# Reading a Binding Site: An Antibody Against a SpoIIAA-like Protein

On one helix of this target, a phenylalanine offers its flat, greasy ring to anything that docks nearby. The target is a SpoIIAA-like protein from Aquimarina, and the binder is an antibody Fv, a heavy-chain and a light-chain variable domain. Structures and outcomes here are all computed, not measured: they are plausible model predictions that no experiment has checked.

Target sequence: MPYKINETLLSKHDIGIGSFYFYNNLLISEINEGVTMSVDNTKELYKLIDKYYGKSTPFVYIANRIHSYSFEPTGHYDFEKTFPNAKALAVVVYDKINTRAAEFEKVFVGPPMAIFNNVDKAIDWIQQYIPKD

Starting design: VH: DVQLQESGPSLVKPSQTLSLTCSVTGDSVTSDAWSWIRKFPGNRLEYMGYVTHYGKINYNPSLKSRISITRDTSKNQYYLDLNSVTTEDTATYYCANIIRSYWGQGTLVTVSA VL: DIVLTQSPATLSVTPGNSVSLSCRASQSDGALLHWYQQKSHESPRLLIKYVSESVSGIPSRFSGSGSGTDFTLSINSVETEDFGMYFCQQTMVYPLTFGGGTKLEIK

Modelled complex:
């Protein structure tokens, strides 16, 4: 169990861009060093998100940026249009330059977004955006 | 088919406000992130600020107290206001999307008494 | 801020020869580095995005490479329409910044 989460891990997927941990309503990503996220290299990830959450099951997303990677800022618009059921984003960063990059990214994100230096704090914060049964 | 066109005065007096309009055609002003960029004499480019498709704004810290960027979705336009200009604000001003190939033709604004 | 230092400031070349233009970043820019061309009396034109990704409509003689803090724009067999200014740009962190430019001119 790599994360302290009060949910059962459904699956872990290792794909070309990184590792993805799928829980009932939470996705945690660990993108590989040096990846530039684009429409072309995220197609497999989109299929996995659709498999576990579809377009209507609410979920939240934690980007655990243990590696430095990049993405086009406007890519958030495409993701949010594709998955309107993504309810919040937490970004976990471990140095100053990646913190500043996440601050830049934040203005392109529509749903609630917050930046942390600790995964456990991100997990705690994001729980409020998971609809309760 | 996206086109951007700057409009506004070519001469502004010191201490006045420089006001420019960017008209966007071929796309909605709400479907991309749009910026103002200026090129000084001597070919230095400066990113002044931008407005995102969600209406969120970032300004270059060097201009923070003087700059305002707004948009009007009904007119499909976005705007630059730069307060308290000096001769050092003389530049060619461009509207552009953030990192894509859509740029306006640019408009030279001279700040002089 | 990430400062982008371009060198040389001016590069004189005979058409048909190949050249390389340098852009050095003061900090890693996460491969969010792009190249623009600006000819006299024209707006900048995007040539290369994300260090090495080609842009539709741009001749194949333009290519990009690099990593970390050191980036290069290469022009194979320079043509007369290639003369003008070349700028690098980073989009990793705010404020977004441009390099000081390299002027490519006929020898």
């Amino acid at each position: 169990m790599p994360y302290k989460i009060n949910e059962t891990l459904l699956s872990k997927h290792d794909i070309g861009i990184g590792s993805f941990y799928f829980y009932n309503n939470l996705l945690i990503s660990e993108i590989n060093e040096g990846v530039t996220m684009s429409v072309d290299n995220t197609k497999e990830l989109y299929k996995l998100i659709d498999k576990y959450y579809g377009k209507s099951t609410p979920f939240v997303y934690i980007a655990n940026r243990i590696h430095s990677y990049s993405f086009e800022p406007t890519g958030h618009y495409d993701f949010e249009k594709t998955f309107p059921n993504a309810k919040a984003l937490a970004v976990v960063v471990y140095d100053k330059i990646n913190t500043r990059a996440a601050e830049f990214e934040k203005v392109f994100v529509g749903p609630p977004m917050a930046i942390f230096n600790n995964v456990d704090k991100a997990i705690d914060w994001i729980q409020q955006y998971i609809p309760k049964d | 088919d996206v086109q951007l066109q700057e409009s506004g005065p070519s001469l502004v007096k010191p201490s006045q406000t420089l006001s420019l309009t960017c008209s966007v055609t071929g796309d909605s002003v709400t479907s991309d992130a749009w910026s103002w960029i200026r090129k000084f004499p001597g070919n230095r480019l400066e990113y002044m600020g931008y407005v995102t498709h969600y209406g969120k704004i970032n300004y270059n810290p060097s201009l923070k107290s003087r700059i305002s960027i707004t948009r009007d979705t009904s007119k499909n336009q976005y705007y630059l206001d730069l307060n308290s200009v000096t001769t050092e604000d003389t530049a060619t001003y461009y509207c552009a999307n953030i990192i894509r190939s859509y740029w306006g033709q640019g408009t030279l604004v001279t700040v002089s008494a | 801020d990430i400062v982008l230092t371009q060198s040389p400031a001016t590069l004189s070349v005979t058409p048909g020869n190949s050249v390389s233009l340098s852009c050095r970043a003061s900090q890693s820019d996460g491969a969010l580095l792009h190249w623009y061309q600006q000819k006299s009396h024209e707006s900048p034109r995007l040539l290369i995005k994300y260090v090495s990704e080609s842009v539709s409509g741009i001749p194949s003689r333009f290519s990009g490479s690099g990593s970390g803090t050191d980036f290069t724009l290469s022009i194979n067999s320079v043509e007369t329409e290639d003369f003008g200014m070349y700028f690098c740009q980073q989009t990793m962190v705010y404020p977004l910044t441009f390099g000081g430019g390299t002027k490519l001119e006929i020898k």

Residues are numbered sequentially along each chain. The phenylalanine is target F108. In the starting model, heavy-chain A33, Y50, T52, Y54 and I98 gather around it, while heavy-chain R100 forms a salt bridge with target E72. Light-chain M92 and V93 cover target I97 and A101, and light-chain Y94 and L96 rest on target F104. Each design below is compared with the incumbent, the best design so far.

## 1. Heavy-chain Y54W and light-chain P95E

Problem: Heavy-chain Y54 lies in CDR-H2 and light-chain P95 in CDR-L3. What happens when they become tryptophan and glutamate?

Solution: This design is predicted to bind more weakly, so the incumbent stays. Y54 hydrogen-bonds to target E80 and also touches F108, V109 and G110, whereas P95 has no steady contact. The model cannot place the new pair reliably, so their contacts are unknown. Tryptophan's extra bulk may fit poorly here, but the two substitutions are not separated.

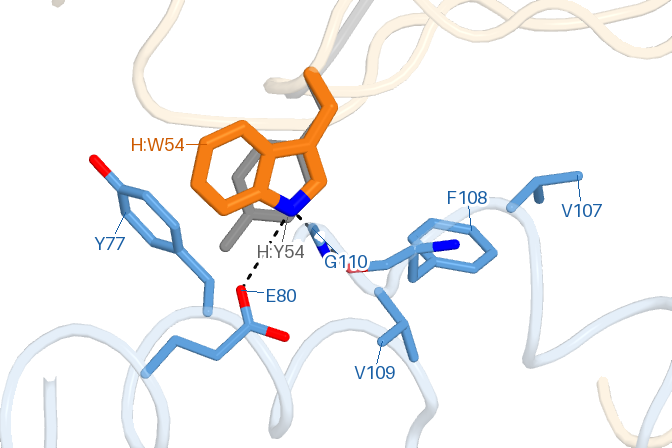
Heavy-chain Y54W near target Y77, E80, V107, F108, V109 and G110, with the old side chain gray, the new one orange and the target blue. These views use one predicted model apiece and draw its polar contacts as dashes; the text goes by what most predictions agree on, which may be fewer bonds.

## 2. Light-chain G30N and E53K

Problem: Light-chain G30 is in CDR-L1, grazing target S70. E53, by CDR-L2, has no steady partner. Do asparagine and lysine help?

Solution: The pair is predicted to be beneficial, and both substitutions carry forward. N30 now lightly meets target S68, Y69, S70 and N98, and K53 grazes T36 and S38. A polar side chain plausibly suits this polar patch, though either substitution could be responsible.

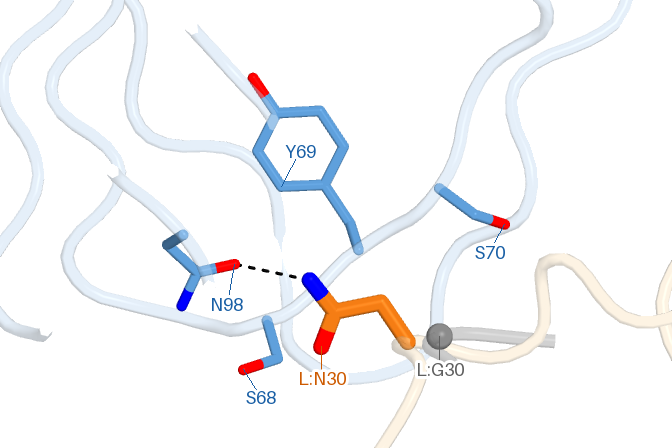
Light-chain G30N beside target S68, Y69, S70 and N98.

## 3. Heavy-chain N58L and light-chain N30Y

Problem: Heavy-chain N58, after CDR-H2, just reaches target V107. Suppose it becomes leucine while light-chain N30 becomes tyrosine. Is more surface better?

Solution: The predicted effect is neutral, and the incumbent is kept. L58 does settle against target F104 and V107, and Y30 sits firmly on S68. Yet Y30 gives up N30's light touches on Y69, S70 and N98, and heavy-chain I98 loses F108. Gains and losses may simply cancel.

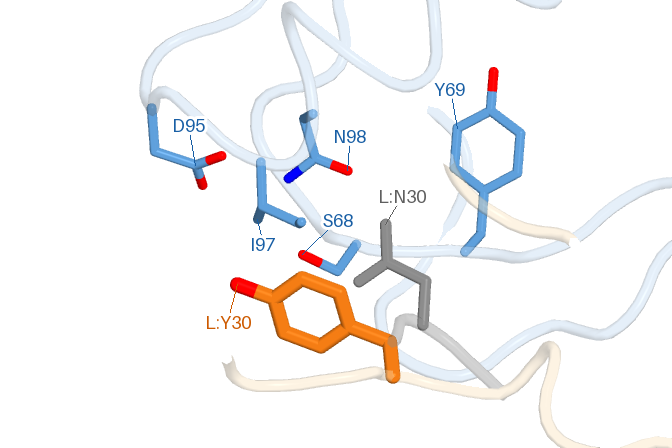
Light-chain N30Y beside target S68, Y69, D95, I97 and N98.

## 4. Light-chain M92F and V93E

Problem: Both residues belong to CDR-L3 and face a target helix. Can it accept phenylalanine and glutamate instead?

Solution: In silico, this design underperforms the incumbent by a wide margin and is dropped. M92 rests on target I97, and V93 on I97, R100 and A101. No dependable placement emerges for the replacements. Glutamate is longer than valine as well as charged, so a lack of room is one possible reason; the share owed to M92F is unknown.

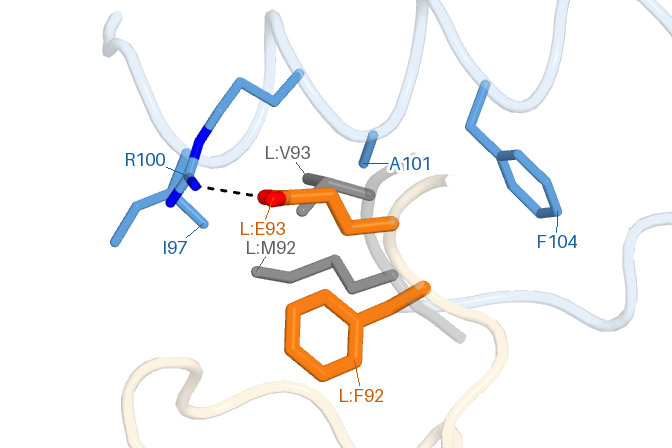
Light-chain V93E and M92F near target I97, R100, A101 and F104.

## 5. Light-chain A31K and L32S

Problem: These neighbours sit in CDR-L1. A31 only brushes target S70, while L32 lies against it. What if they become lysine and serine?

Solution: This design scores far above the incumbent in the predictions and replaces it. K31 reaches target G34, and S32 keeps only a light touch on S70. Around them, N30 now nestles against Y69 and S70, and light-chain Y50 hydrogen-bonds to the backbone of F71. A plausible reading is that polar side chains suit this loop better than leucine, but the pair cannot be split.

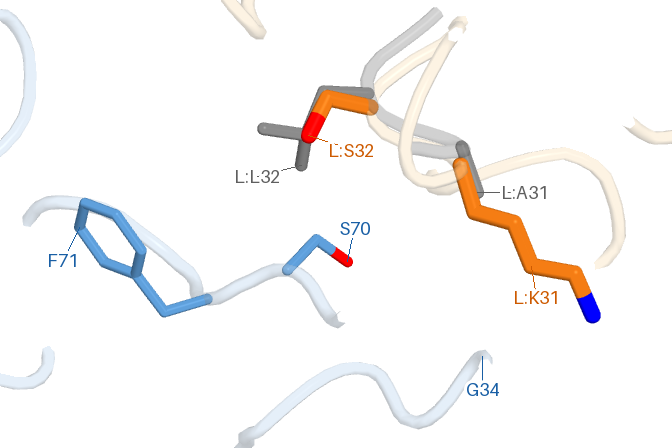
Light-chain A31K and L32S beside target G34, S70 and F71.

## 6. Heavy-chain I99V and light-chain S32D

Problem: Heavy-chain I99, in CDR-H3, leans on target E72 and P73. Would valine do as well, with aspartate at light-chain S32?

Solution: Predicted binding is essentially unchanged, so the incumbent remains. The shorter V99 loses its steady contacts, while D32 merely brushes S70 and F71. N30 trades its contacts with Y69 and S70 for hydrogen bonds to S68 and N98. The losses may be offset by these new bonds.

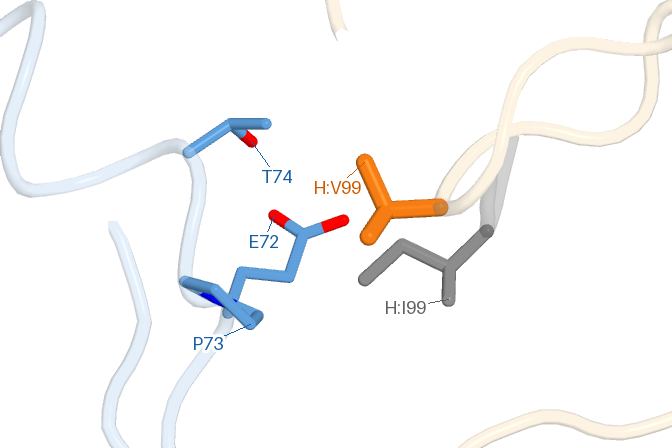
Heavy-chain I99V beside target E72, P73 and T74.

## 7. Heavy-chain T52N and light-chain M92N

Problem: Heavy-chain T52 is in CDR-H2, and light-chain M92 in CDR-L3. Can asparagine replace both?

Solution: The predicted effect is strongly negative, and neither substitution is kept. T52 hydrogen-bonds to the backbone of target V107 and touches F108; M92 covers I97 and A101. The model offers no trustworthy position for either asparagine. A polar group in place of methionine probably suits I97 and A101 badly, though T52N may matter just as much.

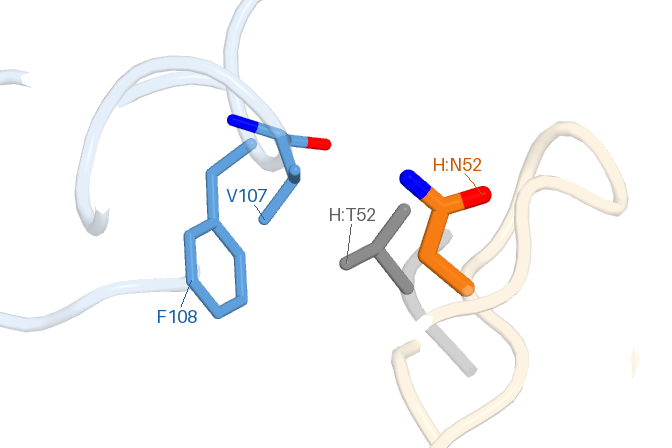
Heavy-chain T52N, laid onto the earlier design's pose, near target V107 and F108.

## 8. Heavy-chain A33V, H53R and Y54K

Problem: A33 lies in CDR-H1, with H53 and Y54 in CDR-H2. What do valine, arginine and lysine do together?

Solution: The trio outperforms the incumbent in silico, and all three carry forward. V33 stays on target F108. R53 keeps H53's contact with Y77 and adds a salt bridge to E80 plus a hydrogen bond to the backbone of F108. K54 gives up Y54's bond to E80 and bonds to the backbone of G110. Heavy-chain D32 also gains a hydrogen bond to Y77, although T52 loses its bond to V107. Pairing arginine with acidic E80 is a likely contributor, not a proven one.

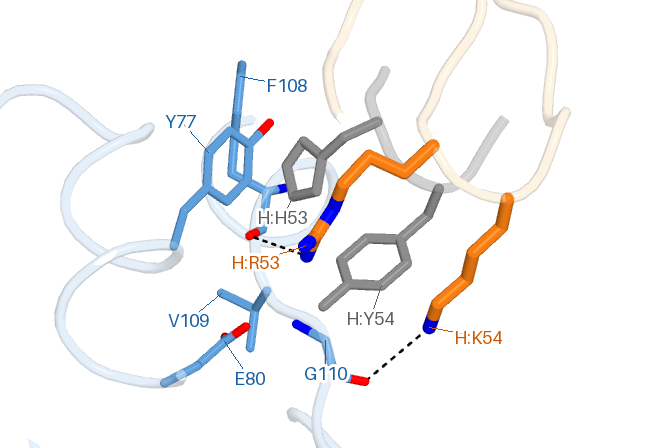
Heavy-chain H53R and Y54K near target Y77, E80, F108, V109 and G110, with the old binder laid onto the new pose.

## 9. Heavy-chain V33A with light-chain K31S and K53Q

Problem: Here V33 returns to alanine, K31 becomes serine and K53 becomes glutamine. Are the larger side chains needed?

Solution: The combination is predicted to be deleterious, and the incumbent holds. A33 only skims target Y77, V107 and F108, where V33 rests solidly on F108. S31 loses K31's hydrogen bond to the backbone of G34, and Q53 grazes T36 alone. Shorter side chains probably reach less of the target, but the three effects are entangled.

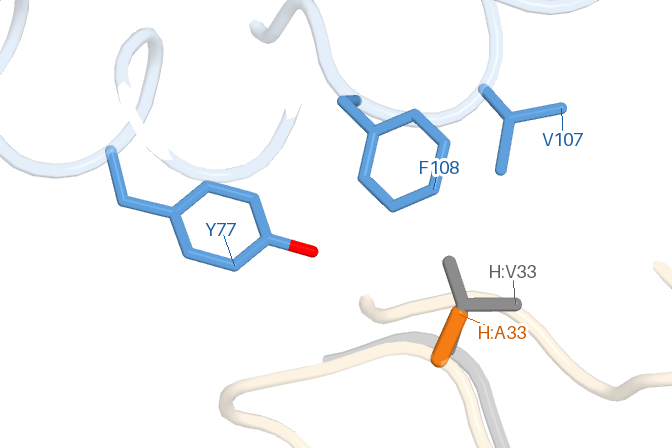
Heavy-chain V33A near target Y77, V107 and F108.

## 10. Light-chain N30H and L96N

Problem: N30 is in CDR-L1; L96, in CDR-L3, lies on target F104. Do histidine and asparagine improve them?

Solution: Predicted to bind more weakly, this design is set aside. Oddly, H30 gains hydrogen bonds to target S68 and N98 and keeps its backbone bond to S70, while N96 still touches F104. Contacts alone do not explain the loss; polar asparagine against an aromatic ring may be less favourable than leucine.

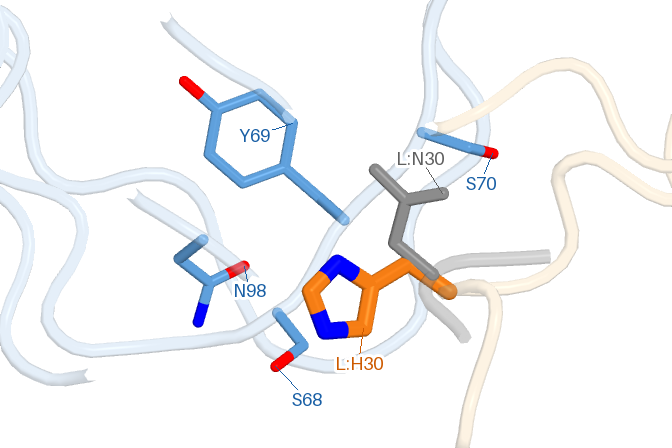
Light-chain N30H beside target S68, Y69, S70 and N98.

## 11. Heavy-chain I99L and light-chain N30W

Problem: Heavy-chain I99 now touches target E72, P73, T74, F104 and F108. Can leucine match it, with tryptophan at light-chain N30?

Solution: This design scores below the incumbent in the model and is not adopted. L99 keeps P73, T74 and F108 but loses E72 and F104. W30 covers S68 and I97, yet the backbone bond to S70 disappears and M92 leaves I97. A new salt bridge from light-chain K49 to E72 does not make up the difference. Tryptophan's bulk may disturb its neighbours.

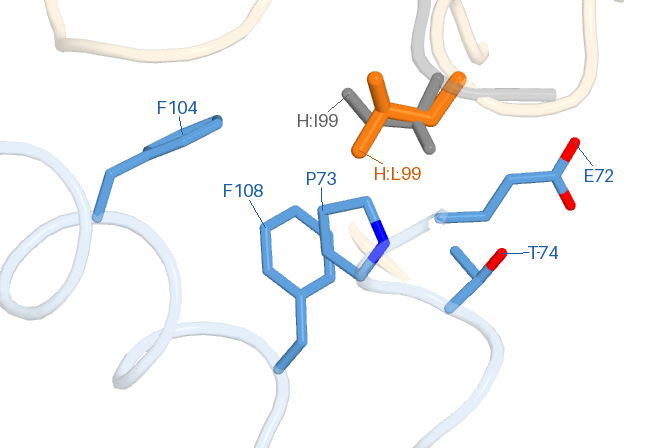
Heavy-chain I99L near target E72, P73, T74, F104 and F108.

## 12. Heavy-chain R53H with light-chain Q27Y and Y94K

Problem: R53 reverts to histidine in CDR-H2, while CDR-L1 Q27 becomes tyrosine and CDR-L3 Y94 becomes lysine. What is lost?

Solution: The predicted effect is negative, so R53, Q27 and Y94 all stay. H53 touches target F108 but loses Y77, the salt bridge to E80 and the bond to F108's backbone. Y27 still meets I97, and K94 retains F104 and its backbone bond to R100. The missing salt bridge is the clearest candidate cause, though not an isolated one.

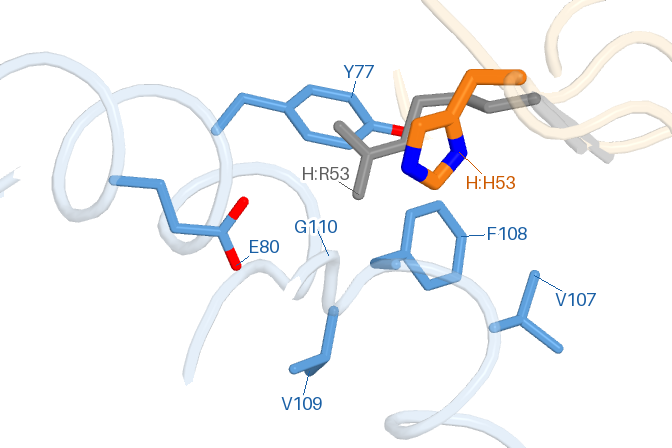
Heavy-chain R53H near target Y77, E80, V107, F108, V109 and G110.

## 13. Heavy-chain V33L and light-chain S32G

Problem: Would a larger leucine at V33 grip better, with glycine at light-chain S32?

Solution: It is predicted to be a step down, and the incumbent stands. L33 still rests on target F108, but G32 has no steady contact and M92 loses I97. Leucine may be slightly too large for this spot, while glycine has no side chain to offer S70.

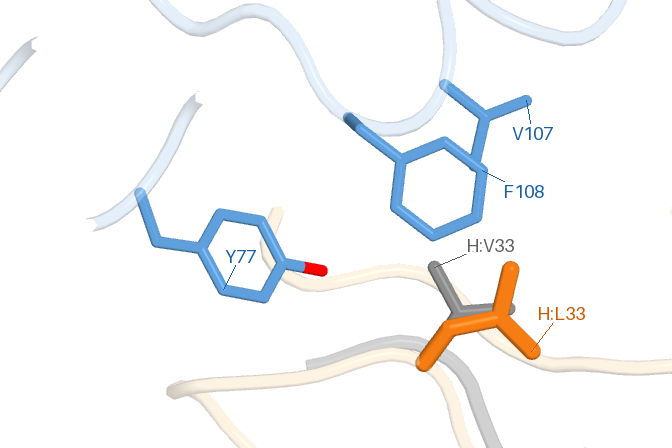
Heavy-chain V33L near target Y77, V107 and F108.

## 14. Heavy-chain V33Y and light-chain V93L

Problem: Now V33 becomes tyrosine and V93 becomes leucine. Does the site have room?

Solution: The model ranks this design far below the incumbent, which is unchanged. Y33 keeps target F108, but L93 holds R100 and A101 while losing I97, and heavy-chain I99 loses F104. Crowding is a reasonable inference, since both side chains grow, but the blame cannot be divided.

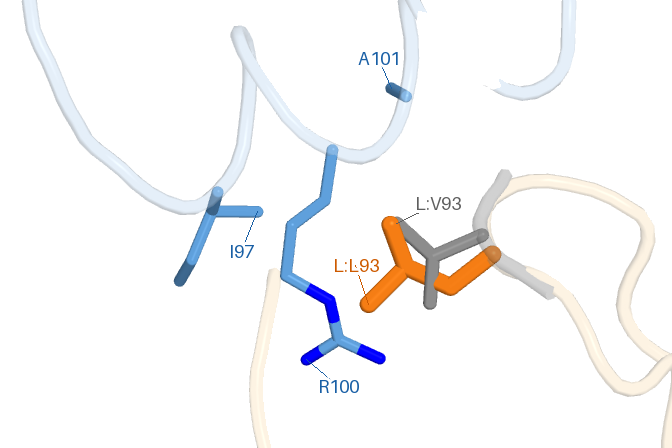
Light-chain V93L beside target I97, R100 and A101.

## The final design

The overall best is the design from section 8, predicted to bind far more tightly than the start. It carries heavy-chain A33V, H53R and Y54K, and light-chain G30N, A31K, L32S and E53K.

Final design: VH: DVQLQESGPSLVKPSQTLSLTCSVTGDSVTSDVWSWIRKFPGNRLEYMGYVTRKGKINYNPSLKSRISITRDTSKNQYYLDLNSVTTEDTATYYCANIIRSYWGQGTLVTVSA VL: DIVLTQSPATLSVTPGNSVSLSCRASQSDNKSLHWYQQKSHESPRLLIKYVSKSVSGIPSRFSGSGSGTDFTLSINSVETEDFGMYFCQQTMVYPLTFGGGTKLEIK

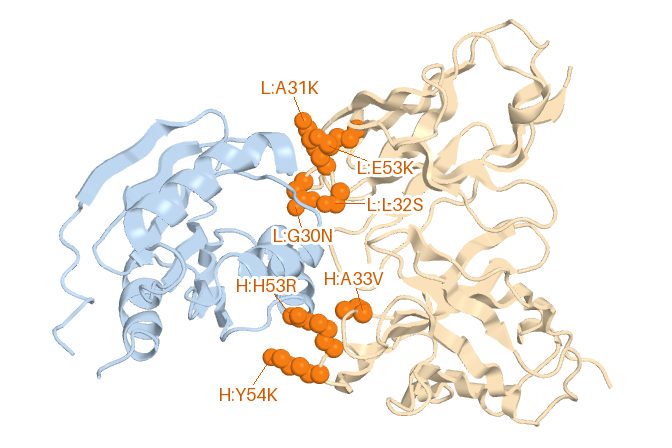
The whole final complex, target pale blue and binder pale orange, with side chains that differ from the start as orange spheres.

## What this target wants from a binder

The predictions favor a nonpolar core with polar contacts around it. Around target F108, heavy-chain position 33 seems to want a mid-sized valine: designs with alanine, leucine or tyrosine there all fare worse, though always alongside other changes. Heavy-chain I99 reaches several target residues at once; valine looks tolerable, leucine less so.

Beside target E80, a positive side chain at heavy-chain position 53 is favored, with K54 reaching G110. Heavy-chain T52 is best left alone.

On the light chain, M92 and V93 should stay nonpolar and unenlarged against I97 and A101, since every design that alters them falls far behind. L96 and Y94 are safest kept against F104. Near S70, asparagine at position 30, lysine at 31 and a small polar residue at 32 are favored, whereas tryptophan at 30 and leucine at 32 are better avoided. Because every design combines substitutions, these are leanings to test one at a time, not settled rules.